Fitting an antibody Fv to acyl carrier protein

A glycine sat in a loop just past a helix of the target, a bacterial acyl carrier protein, and having no side chain, it left the backbone there open to approach. An antibody Fv was modelled against this loop and the nearby C-terminal end. Every structure and binding verdict here was a prediction computed from a model, and none was measured.

Target sequence: MSVEEEVKEAIVQTLSVKPEEVKVEEKLSDSLGVDSTEMVDLTVALEKKFGVKIDAKEITKSSSPQEIVTLIESKKAAS

Starting Fv: VH: QITLKESGPTLVKPTQTLTLTCTVSGFSDTKLVVHWIRQPPGKALEWLGVIITEELIIYNAAFMSRLTITKDNSKNQVVLTMNNMDPVDTATYYCARIDDEIGRIAYWGQGTLVTVSS VL: DIQMTQSPSSLSASVGDRVTITCKASQDIFEALAWYQQKPGKAPKLLIYDASNRVTGVPDRFSGSGYGTDFTFTISSLQPEDIATYFCQQSFDDEKTFGQGTKLEIK

Modelled complex:
Amino acid sequence: MSVEEEVKEAIVQTLSVKPEEVKVEEKLSDSLGVDSTEMVDLTVALEKKFGVKIDAKEITKSSSPQEIVTLIESKKAAS
Amino acid sequence: QITLKESGPTLVKPTQTLTLTCTVSGFSDTKLVVHWIRQPPGKALEWLGVIITEELIIYNAAFMSRLTITKDNSKNQVVLTMNNMDPVDTATYYCARIDDEIGRIAYWGQGTLVTVSS
Amino acid sequence: DIQMTQSPSSLSASVGDRVTITCKASQDIFEALAWYQQKPGKAPKLLIYDASNRVTGVPDRFSGSGYGTDFTFTISSLQPEDIATYFCQQSFDDEKTFGQGTKLEIK
């Protein structure tokens, strides 16, 4: 699975949304109404899924799925 | 048959700048992502940093004021520069990279011992 | 940064013995832990990645386990060629850190 597919899967599972609702270029807060508590849950899920540390300032509810993918790709390249 | 090799001076005087070059050969992938790791004699390995792109470099916070890592993709070379060397910086310096399937650091150079002494 | 505390610092065992080395992380790293073997004058060799995955070609007697903060590396039946120093390394944080090493000798 690509990083993009895995990030989408984490969003779908953690936020209990449908795959078609995930808009890769839109802020999570705008497209899915994600709040700060849900962002903590998503961050933990992503850390577990990819085995990389994600600081609270690196991913926020203002992040898009594409920005999350880019961050994780760079962290995996440096693993 | 990816190989990495460190080259540069083996003796440096205190306060001088160390410059080491990592040459990567035999690689089957186009990305030149290289970690620098050192080992003082008889001590633990210390990770110094990684260059991912020409603009994206991550440094160990303890060394970042003295470190510069650059790369030249046309020569398959990565250069480590460390300013203001001190005898405590005496160590074997390694360059390394991940195995693409494993995703973890697996290919290491042979290392070069750098002695910092008057 | 994430501190890795490894024990014991040195260990002496006989051929055929089961050897156990532990590594403790200062914070949760899930399974992002590797084990390396280093022989004198050589670069480290990766044996185990992501806590329990053996690198292809590494003998079955080498294994790892753990999750979170507490990790174990085991050699099930020590062989003469296993004399080395063994290190754990966390790869969870961008800044990689290593345990101080365990020097393994044969009696």

Residues were numbered sequentially along each chain. Each candidate was made from and compared with the working design, the best so far, beginning with the starting Fv.

The first candidate put arginine in place of light-chain Gln27 and glutamate in place of light-chain Phe92, and the pair sharply reduced predicted binding. Gln27 had only grazed target Lys53. Phe92, in CDR-L3, had rested against target Glu47, Gly51, Val52 and Lys53, sharing a backbone hydrogen bond with the last. No reliable pose emerged. Trading a ring for an acid near Glu47 was a plausible cause, though the edits were not separated.

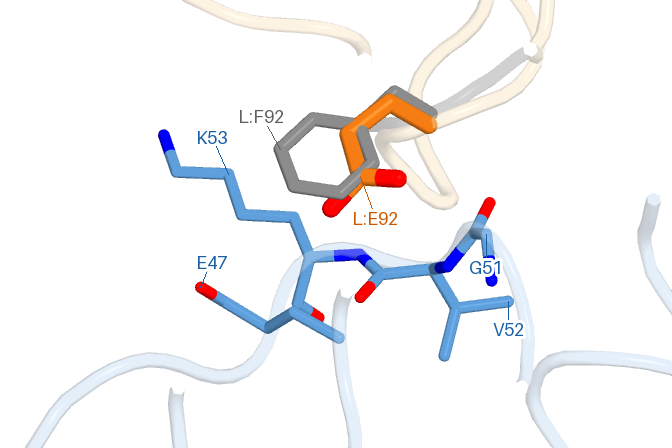
Glutamate (orange) in place of light-chain Phe92 (gray), laid onto the earlier pose beside target Glu47, Gly51, Val52 and Lys53 (blue). Here and below, any dashes link polar atoms that lie close in one sampled model; the discussion ignores those that don't recur across predictions.

For tryptophan in place of light-chain Phe30 with asparagine in place of light-chain Phe92, the computed verdict was a severely impaired binder. Phe30, in CDR-L1, had leaned on target Lys48, so both rings facing this stretch changed together. The complex could not be modelled confidently, and suspicion fell on the loss of Phe92 without clearing the tryptophan.

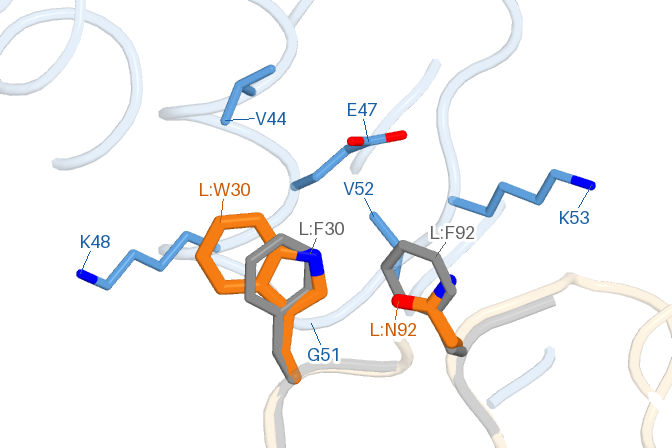
Tryptophan and asparagine in place of light-chain Phe30 and Phe92, laid onto the earlier pose near target Glu47, Lys48 and Gly51 to Lys53.

With asparagine in place of light-chain Ser91, predicted binding resembled that of the working design. Either polar side chain only brushed target Gly51 and Ser79, which probably explained the indifference, although heavy-chain Val50 lost its contact with target Ala78. Serine stayed.

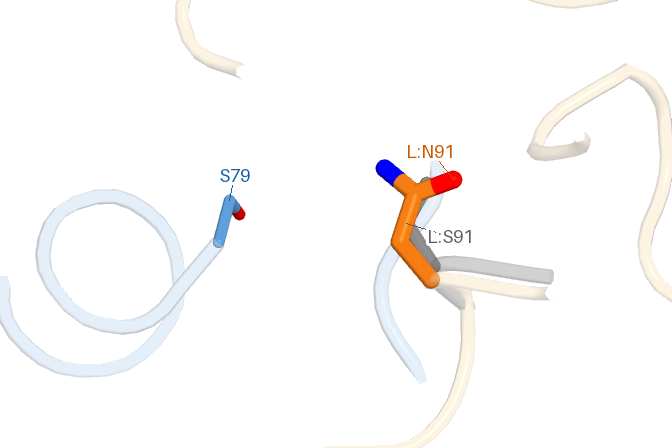
Asparagine in place of light-chain Ser91, near target Ser79.

Given leucine in place of light-chain Asp94, affinity was expected to fall steeply. The aspartate had formed a salt bridge with target Lys75 while lying close to the like-charged target Glu58. Leucine still touched Lys75, and light-chain Asp93 gained a salt bridge to target Lys53. The original charge pair apparently mattered more than the new one and the relief of repulsion combined.

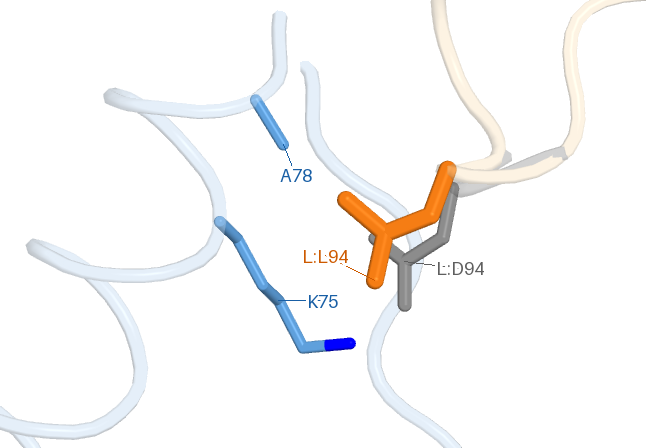
Leucine in place of light-chain Asp94, with target Lys75 and Ala78.

Leucine in place of light-chain Ala32, together with tyrosine in place of light-chain Phe92, greatly reduced modelled binding. Leucine settled on target Gly51, which alanine had scarcely reached, but the ring at 92 lost target Glu47 and Gly51. Light-chain Phe30 also left target Lys48, while heavy-chain Ile52 met target Ser74. The two larger side chains may have competed for room over the glycine.

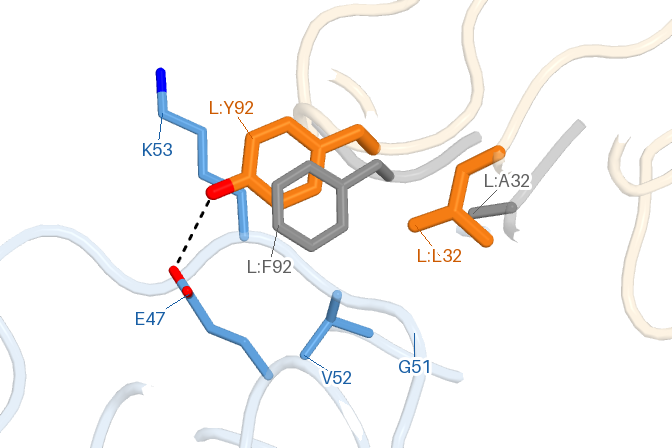
Leucine and tyrosine in place of light-chain Ala32 and Phe92, with target Glu47 and Gly51 to Lys53.

For leucine in place of light-chain Phe30, the predicted verdict was an improved binder. Where the ring had pressed on target Lys48, leucine only skimmed target Glu47, Lys48 and Gly51. These lighter contacts did not explain the gain, though a smaller hydrophobic group may have fitted the helix end more easily. This candidate became the working design.

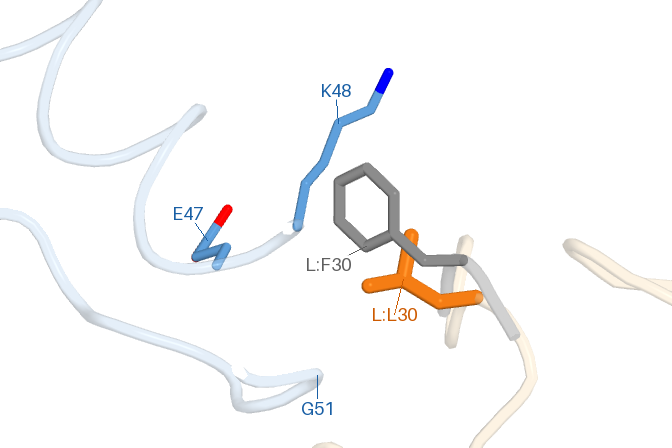
Leucine in place of light-chain Phe30, with target Glu47, Lys48 and Gly51.

With valine in place of light-chain Ala32 and alanine in place of light-chain Ser91, computed binding surpassed that of the working design. Valine turned a glancing contact with target Gly51 into close packing, as might suit a compact branched group over bare backbone. Serine had grazed target Ser79, and alanine grazed both Ser79 and Gly51. Neither edit could be credited alone, and both were carried forward with Leu30.

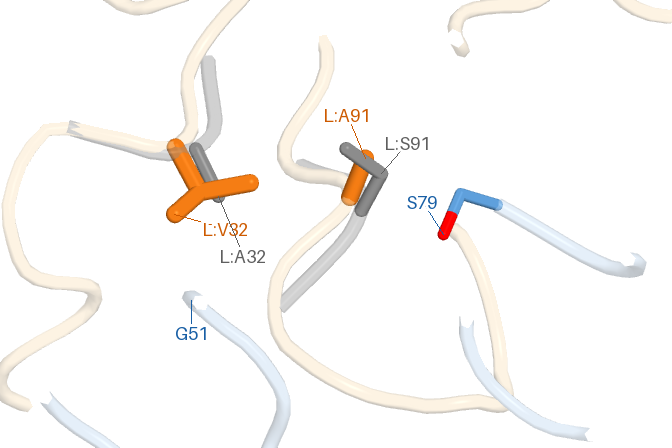
Valine and alanine in place of light-chain Ala32 and Ser91, with target Gly51 and Ser79.

Given isoleucine in place of light-chain Phe92, affinity was predicted to drop sharply. Isoleucine kept the contacts with target Gly51, Val52 and Lys53, including the backbone hydrogen bond, so no lost partner accounted for the result. Presumably a flat ring covered this loop in a way that a branched chain could not.

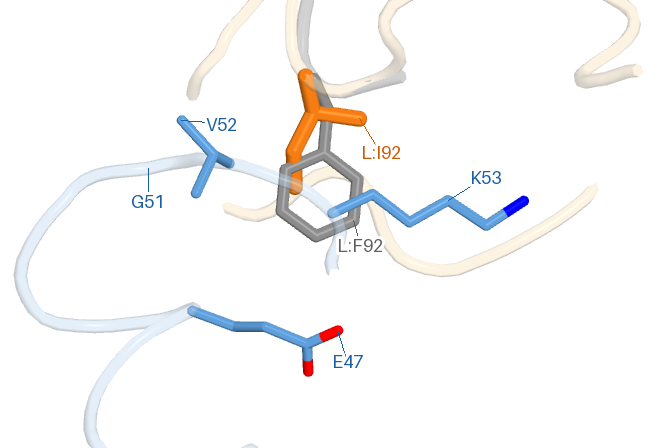
Isoleucine in place of light-chain Phe92, with target Glu47 and Gly51 to Lys53.

Isoleucine in place of heavy-chain His35 reduced predicted binding. The histidine, in CDR-H1, had lain against target Ala78, whereas isoleucine found no lasting contact. Light-chain Lys96 also lost its hydrogen bond to the Ala78 backbone, suggesting that histidine helped seat the target's end between the two chains.

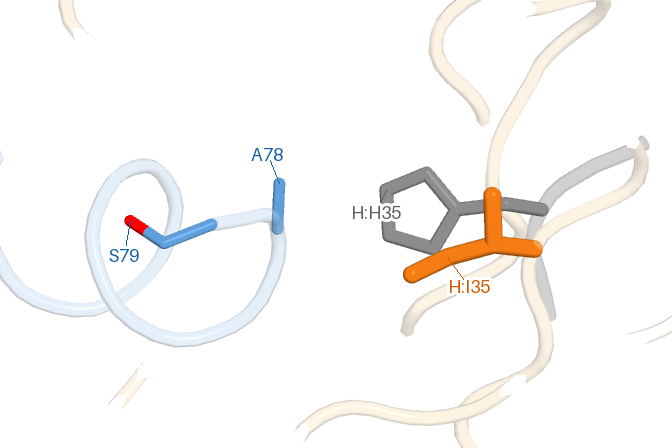
Isoleucine in place of heavy-chain His35, with target Ala78 and Ser79.

For tyrosine in place of light-chain Phe92 on its own, the computed verdict was an equivalent binder. Tyrosine preserved the packing along target Gly51 to Lys53 and the backbone hydrogen bond. The ring seemed to be what counted, with the hydroxyl merely tolerated. The working design kept phenylalanine.

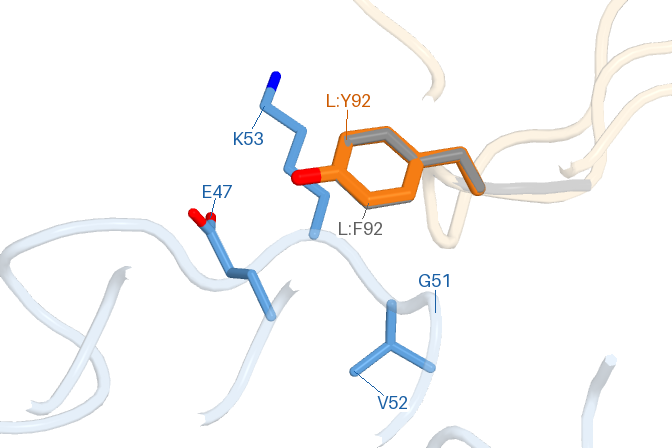
Tyrosine in place of light-chain Phe92, with target Glu47 and Gly51 to Lys53.

With methionine in place of light-chain Lys96, predicted binding trailed far behind that of the working design. Lysine had donated a hydrogen bond to the backbone of target Ala78 and rested on the terminal Ser79. Methionine offered similar reach without the charged amine, and the lack of any dependable pose suggested that this group had been an anchor.

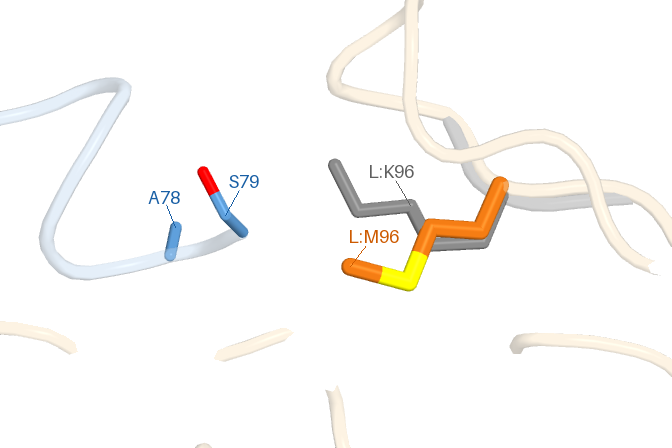
Methionine in place of light-chain Lys96, laid onto the earlier pose beside target Ala78 and Ser79.

Given valine in place of light-chain Ala91 and histidine in place of light-chain Asp93, affinity was expected to decrease greatly. Position 91 still brushed target Gly51 and Ser79, and position 93 still lay on target Lys53, but light-chain Lys96 lost its hold on target Ala78 and Ser79. Valine's bulk may have displaced Lys96, or removing an acid beside Lys53 may have been costly.

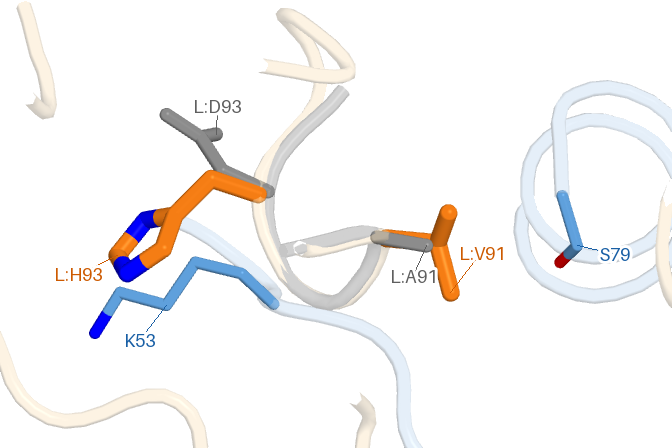
Valine and histidine in place of light-chain Ala91 and Asp93, with target Lys53 and Ser79.

Asparagine in place of light-chain Ala91, with tyrosine in place of light-chain Phe92, reduced modelled binding. The ring kept its contacts, while position 91 lost its faint touch on target Gly51 and retained that on Ser79. Since tyrosine alone had been neutral, asparagine was the likelier cause. It had earlier matched serine, so alanine may have suited this spot better than either polar residue.

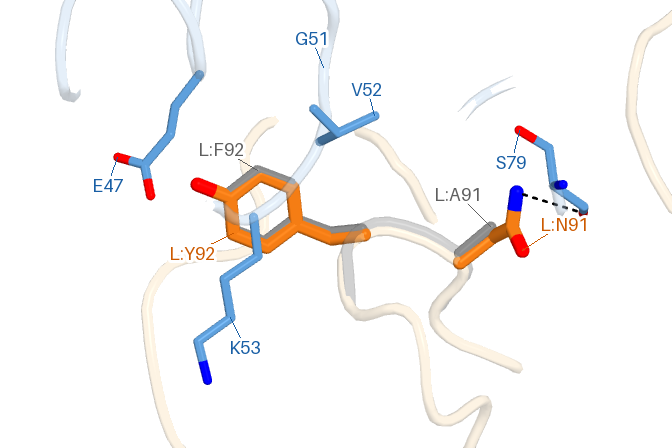
Asparagine and tyrosine in place of light-chain Ala91 and Phe92, with target Glu47, Gly51 to Lys53 and Ser79.

For leucine in place of heavy-chain Ile98, the predicted verdict was an impaired binder. Isoleucine, in CDR-H3, had lightly touched target Lys76, Ala77 and Ser79, whereas leucine bore on Ser79 alone. The closer contact may have crowded the target's terminus.

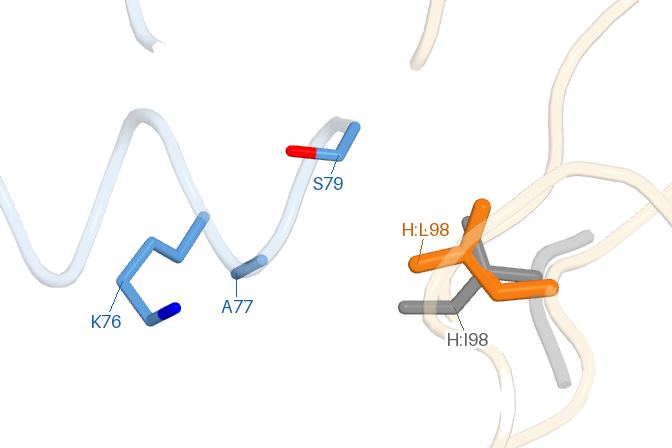
Leucine in place of heavy-chain Ile98, with target Lys76, Ala77 and Ser79.

With phenylalanine in place of light-chain Leu30 and tyrosine in place of light-chain Phe92, computed binding trailed that of the working design. Leu30 by then rested against target Lys48, as did its replacement, and tyrosine added a hydrogen bond to target Glu47. The contacts gave no reason for the decline, but the earlier single edits pointed to phenylalanine at 30.

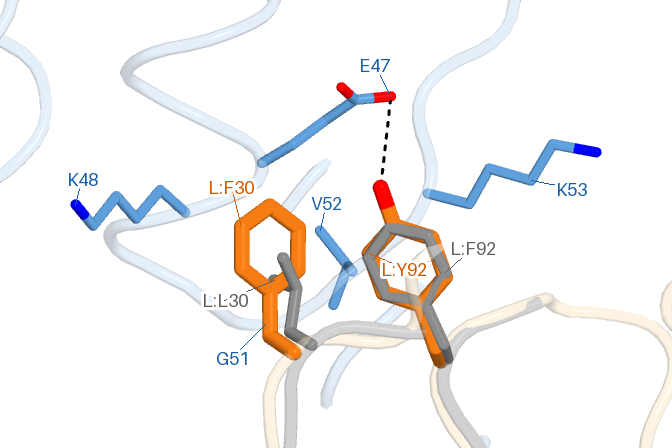
Phenylalanine and tyrosine in place of light-chain Leu30 and Phe92, with target Glu47, Lys48 and Gly51 to Lys53.

The best design overall carried light-chain Leu30, Val32 and Ala91. Its interface was modelled with confidence, and its predicted binding far exceeded that of the starting Fv.

Final Fv: VH: QITLKESGPTLVKPTQTLTLTCTVSGFSDTKLVVHWIRQPPGKALEWLGVIITEELIIYNAAFMSRLTITKDNSKNQVVLTMNNMDPVDTATYYCARIDDEIGRIAYWGQGTLVTVSS VL: DIQMTQSPSSLSASVGDRVTITCKASQDILEVLAWYQQKPGKAPKLLIYDASNRVTGVPDRFSGSGYGTDFTFTISSLQPEDIATYFCQQAFDDEKTFGQGTKLEIK

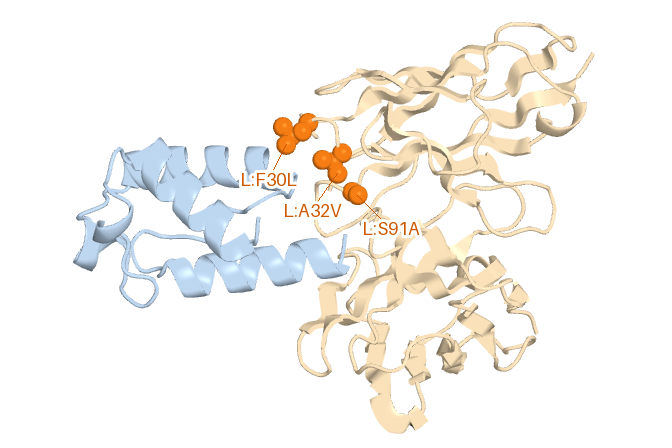
The whole final complex, with the target pale blue, the binder pale orange and side chains that differ from the start as orange spheres.

At the target's glycine loop, the predictions favored an aromatic ring at light-chain 92, phenylalanine or tyrosine, lying along Gly51 to Lys53 with a backbone hydrogen bond to Lys53. Around it they favored modest nonpolar light-chain residues: leucine at 30 against target Lys48, and valine at 32 over target Gly51, paired with alanine at 91. At the target's C-terminal end, they favored light-chain Asp94 for its salt bridge to Lys75, light-chain Lys96 for its hydrogen bond to Ala78, and heavy-chain His35, which packed against Ala78 alongside heavy-chain Val50 and Ile52.

The predictions argued against losing the ring at light-chain 92, exchanging the charges at 94 or 96 for hydrophobic groups, or placing isoleucine at heavy-chain 35 or leucine at heavy-chain 98. Extra bulk at light-chain 30 was also disfavored, as it probably was at 32 and 91, where the evidence came from paired edits.